# Minibinder variants against the ribonuclease P protein component

The target is the protein component of ribonuclease P from Actinomycetes.

Target sequence: MLPAANRLKKKSDFAIALSGRKINSKSFQLFLHRSTENAPPKAGLIVAKSVGNSVVRHRVARKLRHAISPILPLLPNGSLLVARAFPQSASEISSTQLSDEFEAALKKALA

Starting binder sequence: MSEFVKRFEKVAEELTYTIEDSNGTELTFTIEYDGKTYSAYGDVEDGEVFMDEDDDSETVLMIFGLAAAIVYEYFDN

Predicted structure:
């Protein structure tokens, strides 16, 4: 579970994040907006119901949250991030493989 | 302001939603936009939002972002 200070909540923040740089990866889509604002980095997770049943959807969401949580505080202040899980590959990938995939995608988004 | 953000705000203004069920942490709701209906669910304890998608268009992406905001505003944590 992401800390409250690091969670996207407002419509305006979602709009800004989703307008940012898009990186498509095998298991997810990543949207990153960067600014000079002196605010903690924030992230949001969106997972299509087509990913699977309730158990599968929550498992995918937990894996993504686990991948994001240790990295999110290390992002520059003003960062707004959305991760959108893809249905086909996110349910079968190991937590380690997903974390590696996320770090690679984030490196591309930050470049 | 970018064209994406302007369009996002327009979608937000035109979108309507109906709460179908809720408890202390979970929200089940239906979003209506442009003659289409999307079933959505969120759990504020987990901080995640789920929604049916009929395509991967930019409009559906915007609706998904708005679904997430609806969940967080409903619980106002």
């Amino acid at each position: 579970m992401l800390p409250a200070a690091n969670r996207l909540k407002k419509k305006s923040d979602f709009a800004i994040a989703l307008s940012g740089r898009k990186i498509n990866s095998k298991s997810f889509q990543l949207f990153l907006h960067r600014s000079t604002e002196n605010a903690p980095p924030k992230a949001g997770l969106i997972v299509a119901k087509s990913v699977g049943n309730s158990v599968v959807r929550h498992r995918v969401a937990r894996k993504l949250r686990h991948a994001i949580s240790p990295i999110l505080p290390l992002l520059p202040n003003g960062s707004l991030l959305v991760a959108r899980a893809f249905p086909q590959s996110a349910s079968e990938i190991s937590s380690t493989q997903l974390s590696d995939e996320f770090e690679a995608a984030l490196k591309k988004a930050l470049a | 302001m970018s064209e994406f953000v302007k369009r996002f705000e327009k979608v937000a203004e035109e979108l309507t939603y109906t709460i179908e069920d809720s408890n202390g942490t979970e929200l089940t709701f239906t979003i209506e936009y442009d003659g289409k209906t999307y079933s959505a669910y969120g759990d504020v304890e987990d901080g995640e939002v789920f929604m049916d998608e009929d395509d991967d268009s930019e409009t559906v992406l915007m609706i998904f972002g708005l679904a997430a905001a609806i969940v967080y505003e409903y619980f106002d944590n």

None of these binders has been made or tested; the structures and outcomes are all computed predictions.

1. Binding to the target is examined for the binder variant D56→G + F64→E, and the predicted result is parity with the starting design, which remains the reference (the best design so far). On binder helix 2, F64 lies against target I46, V47 and A48, whereas E64 keeps I46 and forms a salt bridge with target R84. The D56→G loop mutation removes only a glancing contact with R84. The new charge pairing may offset the lost nonpolar packing.

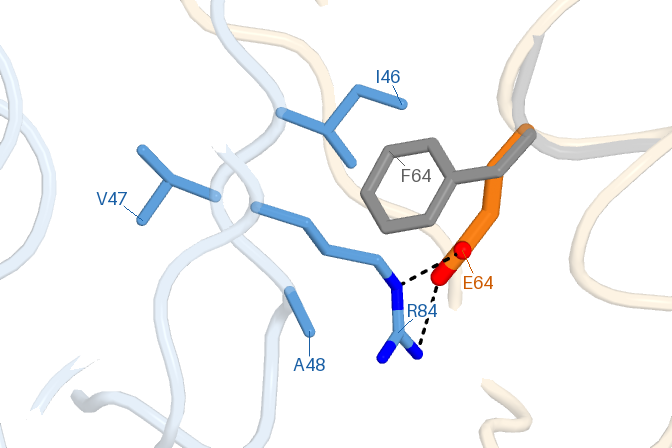
F64→E near target I46, V47, A48 and R84, with the old side chain gray, the new one orange and target residues blue. Here and below, any dashes link polar atoms that lie close in one sampled model; the text counts only contacts that most of the models share.

2. The D46→H + M51→W variant's predicted binding falls far short of the reference. In the reference, binder loop residue D46 makes a backbone hydrogen bond to target R65, and M51 on strand 4 pairs its backbone with that of target K49. The variant cannot be placed reliably on the target, so its contacts offer no explanation, and neither mutation can be singled out.

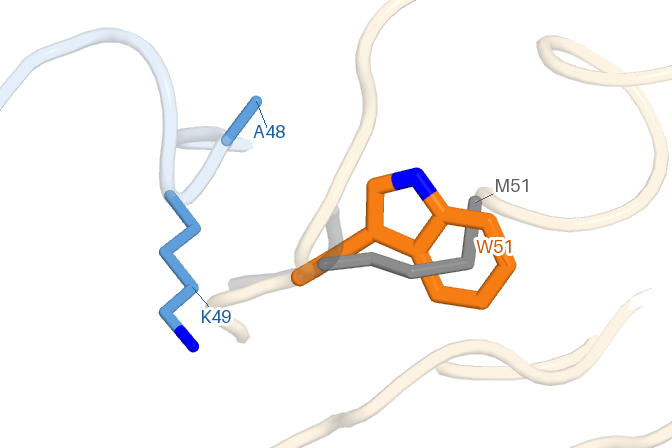
M51→W beside target A48 and K49.

3. The F75→H variant's affinity is estimated to be lower than that of the reference. Neither side chain at this helix 2 position holds a lasting contact with the target. Elsewhere, binder D46 and Y72 gain packing on target R65 and L8, respectively, so the contacts do not account for the loss.

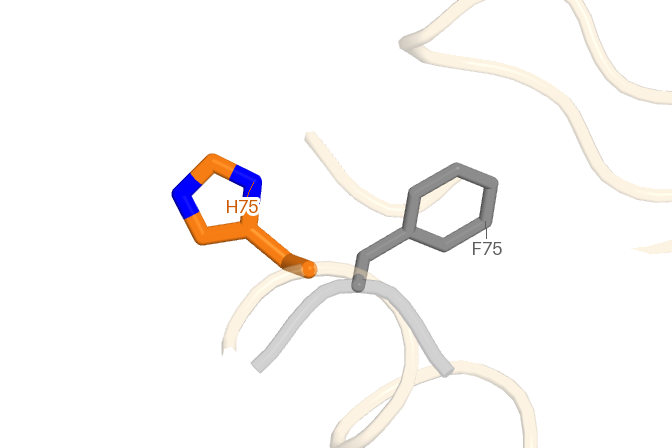
F75→H, with no target residue near enough to show.

4. For E48→W + Y72→E, binding is expected to rise, and the variant becomes the reference. On binder strand 4, W48 gives up the glutamate's salt bridge with target R65, keeps target L45 and A61, and adds H58. Binder D46 takes over the pairing with R65. On helix 2, E72 retains the tyrosine's contact with target K9 and adds a salt bridge with target R7. A large ring plausibly suits the partly nonpolar patch, and an acid the basic one, but their contributions cannot be separated.

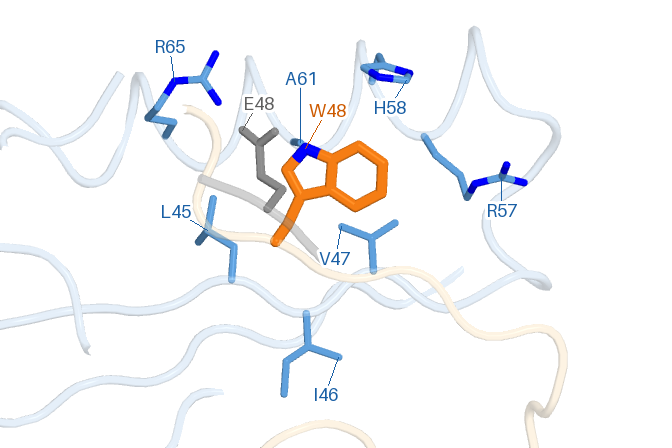
E48→W among target L45, V47, R57, H58, A61 and R65.

5. In silico, F4→Y + F50→I should lower affinity relative to the reference. On binder helix 1, Y4 touches target L18 and S19 just as F4 does, although neighboring binder V5 loses target A15. On strand 4, I50 keeps the phenylalanine's contact with target R57 and adds V47. With so little change in the contacts, the cause is unclear; either the added hydroxyl or the missing ring could be responsible.

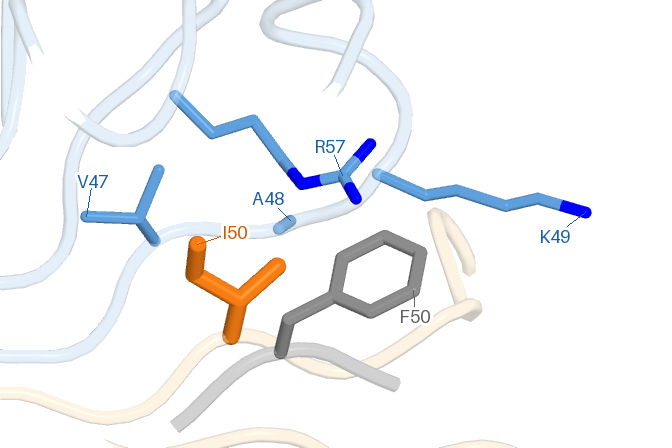
F50→I near target V47, A48, K49 and R57.

6. The computed binding call for E73→D is essentially no change, and the reference is retained. Neither acid at this helix 2 position engages the target consistently, which may be why the shorter one is tolerated. Binder D54 loses its hydrogen bond and packing with target S50 at no evident cost.

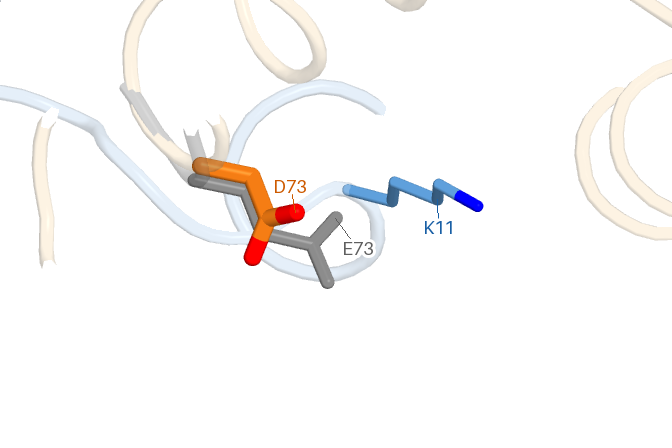
E73→D with target K11 nearby.

7. Binding is examined for M62→I, and the prediction is a gain over the reference, so the mutation is carried forward. Neither methionine nor isoleucine at this helix 2 position stays in contact with the target. Elsewhere, binder E53 gains packing and a hydrogen bond with target K49, while binder G47, M51 and D54 lose hydrogen bonds to the target. The benefit may be indirect, perhaps through the binder's own packing, but the contacts do not settle this.

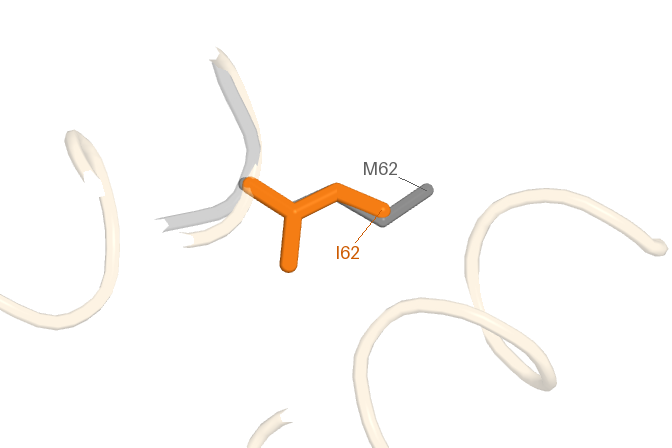
M62→I, with no target residue within drawing range.

8. The F4→Q variant's modelled binding underperforms the reference by a wide margin. Binder F4 rests on L18 and S19 of a target helix, and with glutamine there, no dependable bound arrangement emerges. Because this mutation is made alone, it suggests that the helix 1 contact needs a large nonpolar side chain, for which a flexible polar amide is a poor substitute.

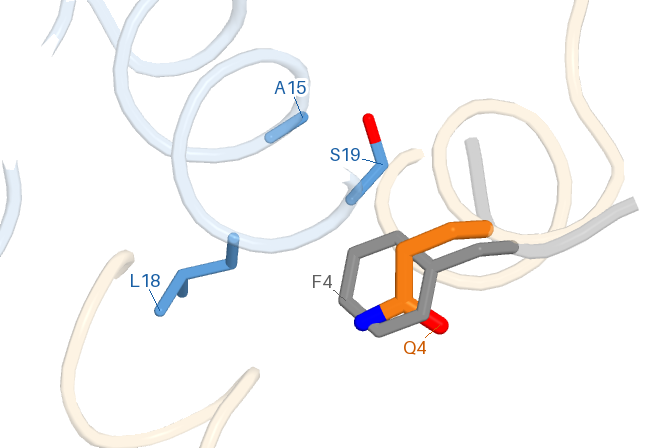
F4→Q facing target A15, L18 and S19.

9. The F8→M + F64→L variant's affinity is estimated to be far below that of the reference. On binder helix 1, F8 spans target K11, F14 and A15, while M8 reaches only A15. On helix 2, L64 keeps the phenylalanine's contact with target I46 but exchanges A48 for R84. Both replacements are hydrophobic, which suggests that ring size or shape matters at one or both positions.

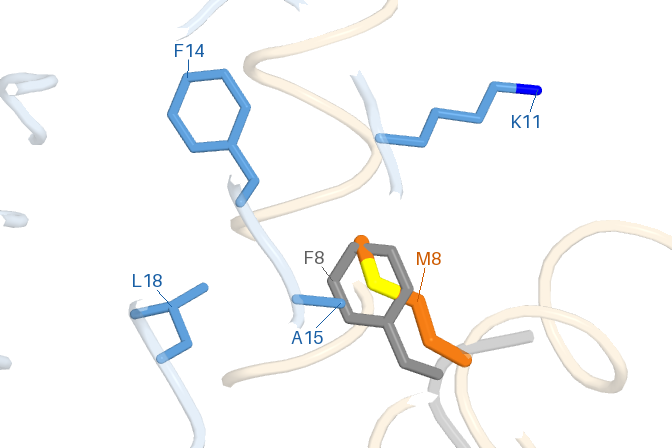
F8→M beside target K11, F14, A15 and L18.

10. For F4→Y + F50→W, binding is expected to fall sharply from the reference level. Binder Y4 adds target A15 to the existing L18 and S19 contacts, and W50 lies on target K49 and R57 as F50 does. However, binder V5 loses A15, and binder E53 loses packing and a hydrogen bond with K49. The larger rings may displace their neighbors. V5 loses the same contact in variant 5, which also carries Y4, although neither variant isolates the tyrosine.

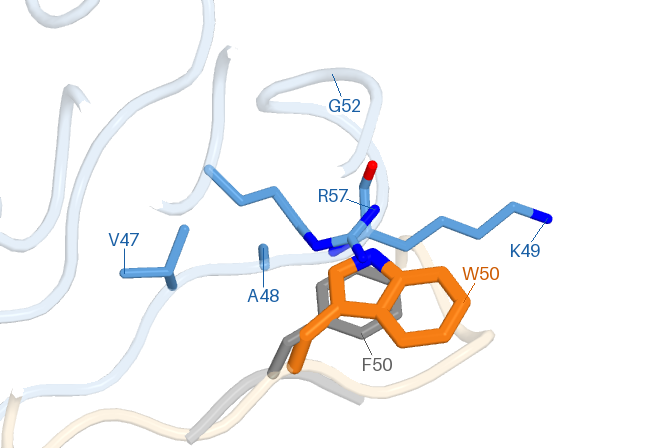
F50→W among target V47, A48, K49, G52 and R57.

11. In silico, E53→P + F75→H should raise affinity, and both mutations enter the reference. In the binder loop after strand 4, P53 gives up the glutamate's packing and hydrogen bonds with target K49, while binder D54 gains a hydrogen bond to that lysine's backbone. Unlike F75, H75 rests against target R7, which also gains backbone hydrogen bonds from binder V44 and E45. Proline may steady the loop. Since F75→H alone is unfavorable in variant 3, any benefit from histidine appears to depend on the surrounding sequence.

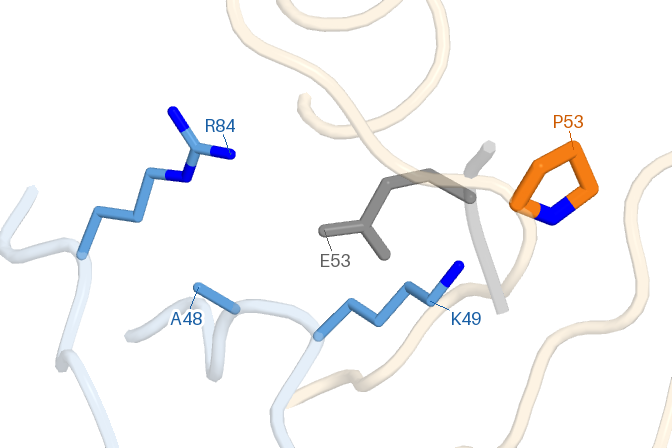
E53→P near target A48, K49 and R84.

12. The computed binding call for F8→Y + A69→L is a large loss against the reference. Binder Y8 keeps target F14 and A15 but loses K11. On helix 2, A69 touches target K11 and F14, and L69 extends to K9 and K10 as well. Binder V49 also loses its backbone pairing with target L45. Extra bulk where both binder helices meet the same target residues may push the partners out of alignment.

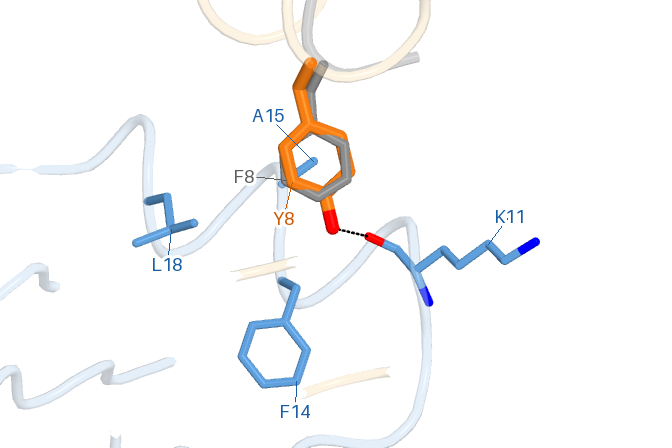
F8→Y facing target K11, F14, A15 and L18.

13. Binding is examined for F8→M + V49→F, and the predicted result is a large loss relative to the reference. Before mutation, binder F8 covers target K11, F14 and A15, while V49 on strand 4 touches target I46 and pairs its backbone with target L45 and V47. The variant has no trustworthy docked structure. Removing the ring at position 8 or crowding the paired strands could each contribute.

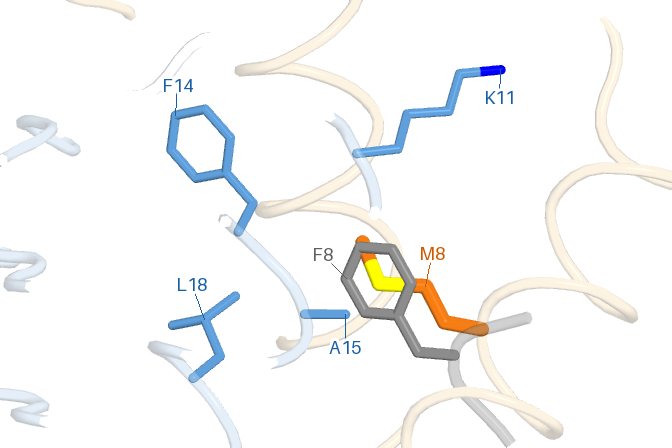
F8→M with target K11, F14, A15 and L18.

14. The L66→D + H75→R variant's predicted binding greatly underperforms the reference. On helix 2 of the reference, L66 lies against target K11 and H75 against target R7; how the variant would sit is uncertain. Aspartate removes a nonpolar surface and is a poor helix former, while arginine brings positive charge toward an already basic segment. Either could explain the result.

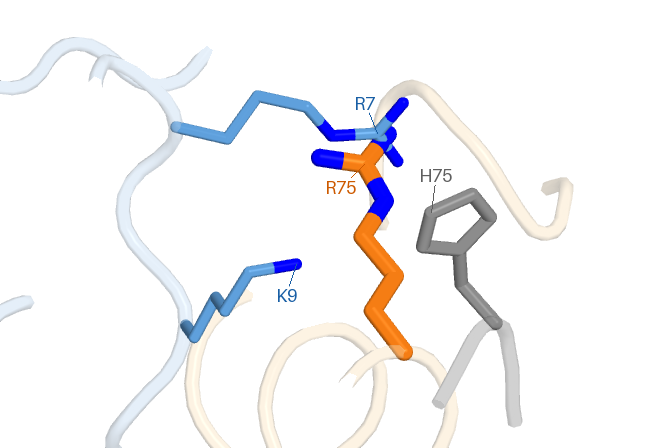
H75→R near target R7 and K9, with the variant overlaid on the reference pose.

15. The Y41→S variant's affinity is estimated to be lower than that of the reference. On binder strand 3, Y41 both packs against and hydrogen bonds to target H58, whereas S41 only grazes target K49. A new hydrogen bond from binder S39 to K49 and shifts in strand 4 packing do not make up the difference. Serine keeps a hydroxyl but seems too short to reach the histidine.

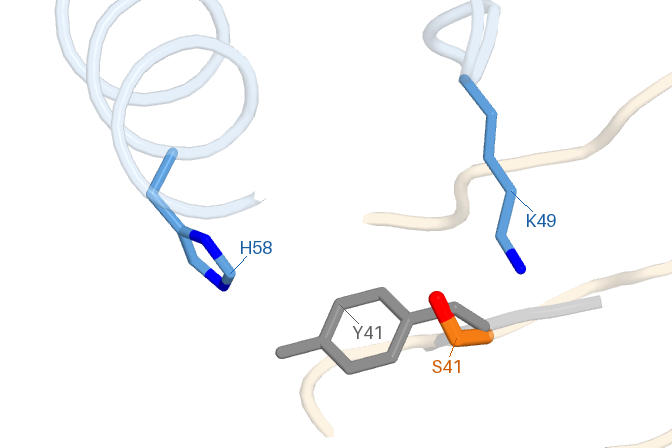
Y41→S near target K49 and H58.

16. For D52→N + L61→R, binding is expected to fall below the reference. On binder strand 4, D52 forms a salt bridge with target K49, which neutral N52 hardly contacts. On helix 2, R61 keeps the leucine's partners, target L18 and F31, but puts a charged residue against these nonpolar side chains. Both changes look chemically unfavorable, even though binder D56 gains a salt bridge with target R84.

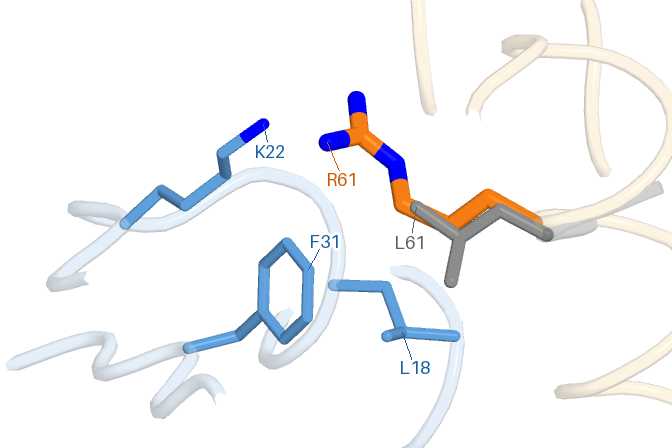
L61→R beside target L18, K22 and F31.

17. In silico, A68→L + H75→Y should lower affinity relative to the reference. On binder helix 2, L68 keeps the alanine's contact with target F14 and adds G44, while Y75 loses the histidine's contact with target R7. The backbone hydrogen bond from binder E45 to R7 also disappears, and strand 4 contacts rearrange. Crowding near F14 or a poorer fit around R7 may be the cause.

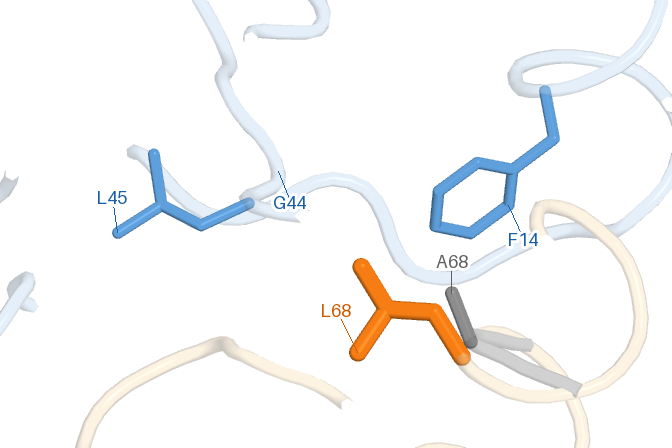
A68→L near target F14, G44 and L45.

18. The computed binding call for F8→E is a large loss, and the reference stands. Binder F8 covers target K11, F14 and A15, but E8 retains only A15 and forms no salt bridge with K11. This isolated mutation, consistent with the variants carrying M8 or Y8, suggests that the site favors a nonpolar ring despite the positive charge nearby.

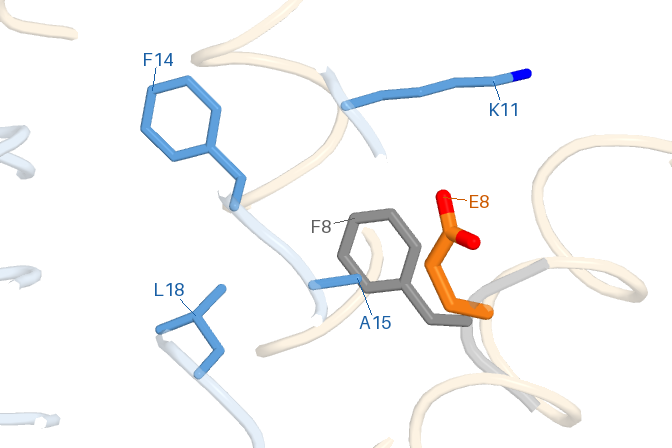
F8→E facing target K11, F14, A15 and L18.

The best design overall is variant 11, which carries E48→W + E53→P + M62→I + Y72→E + F75→H relative to the start. It is predicted to bind far better than the starting design, and its interface is modelled with confidence.

Final binder sequence: MSEFVKRFEKVAEELTYTIEDSNGTELTFTIEYDGKTYSAYGDVEDGWVFMDPDDDSETVLIIFGLAAAIVEEYHDN

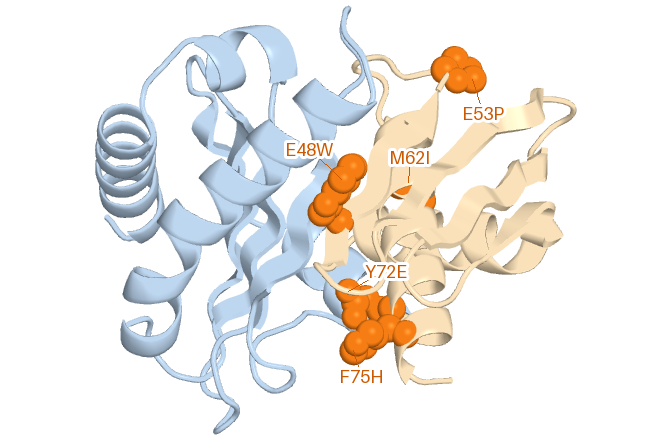
The whole final complex, with the target pale blue, the binder pale orange and side chains that differ from the start as orange spheres.

The predictions favor a binder that covers the target's K11 to S19 helix with nonpolar side chains. Phenylalanine at binder positions 4 and 8 has the clearest support, since a single polar replacement at either is very costly. Leucine at 61 and 66 and alanine at 68 and 69 complete this face, and binder F64 covers target I46 and A48, although the evidence for these comes only from paired mutations.

They also favor backbone pairing between binder V49 and the target strand at L45 and V47, flanked by the binder's aromatic W48 and F50, with binder Y41 reaching target H58. Around this core, binder acids meet target bases: D46 with R65, D52 with K49, D54 with R84, E72 with R7 and D76 with K9. Binder I62 is favored without a lasting target contact, and P53 and H75 are supported as a pair.

Changes to avoid, on these predictions, are polar residues at binder positions 4 and 8 and a short side chain at 41. Less certainly, the paired mutations argue against charge at 61 or 66, removal of the acid at 52, arginine at 75, and extra bulk at 49, 50, 68 or 69.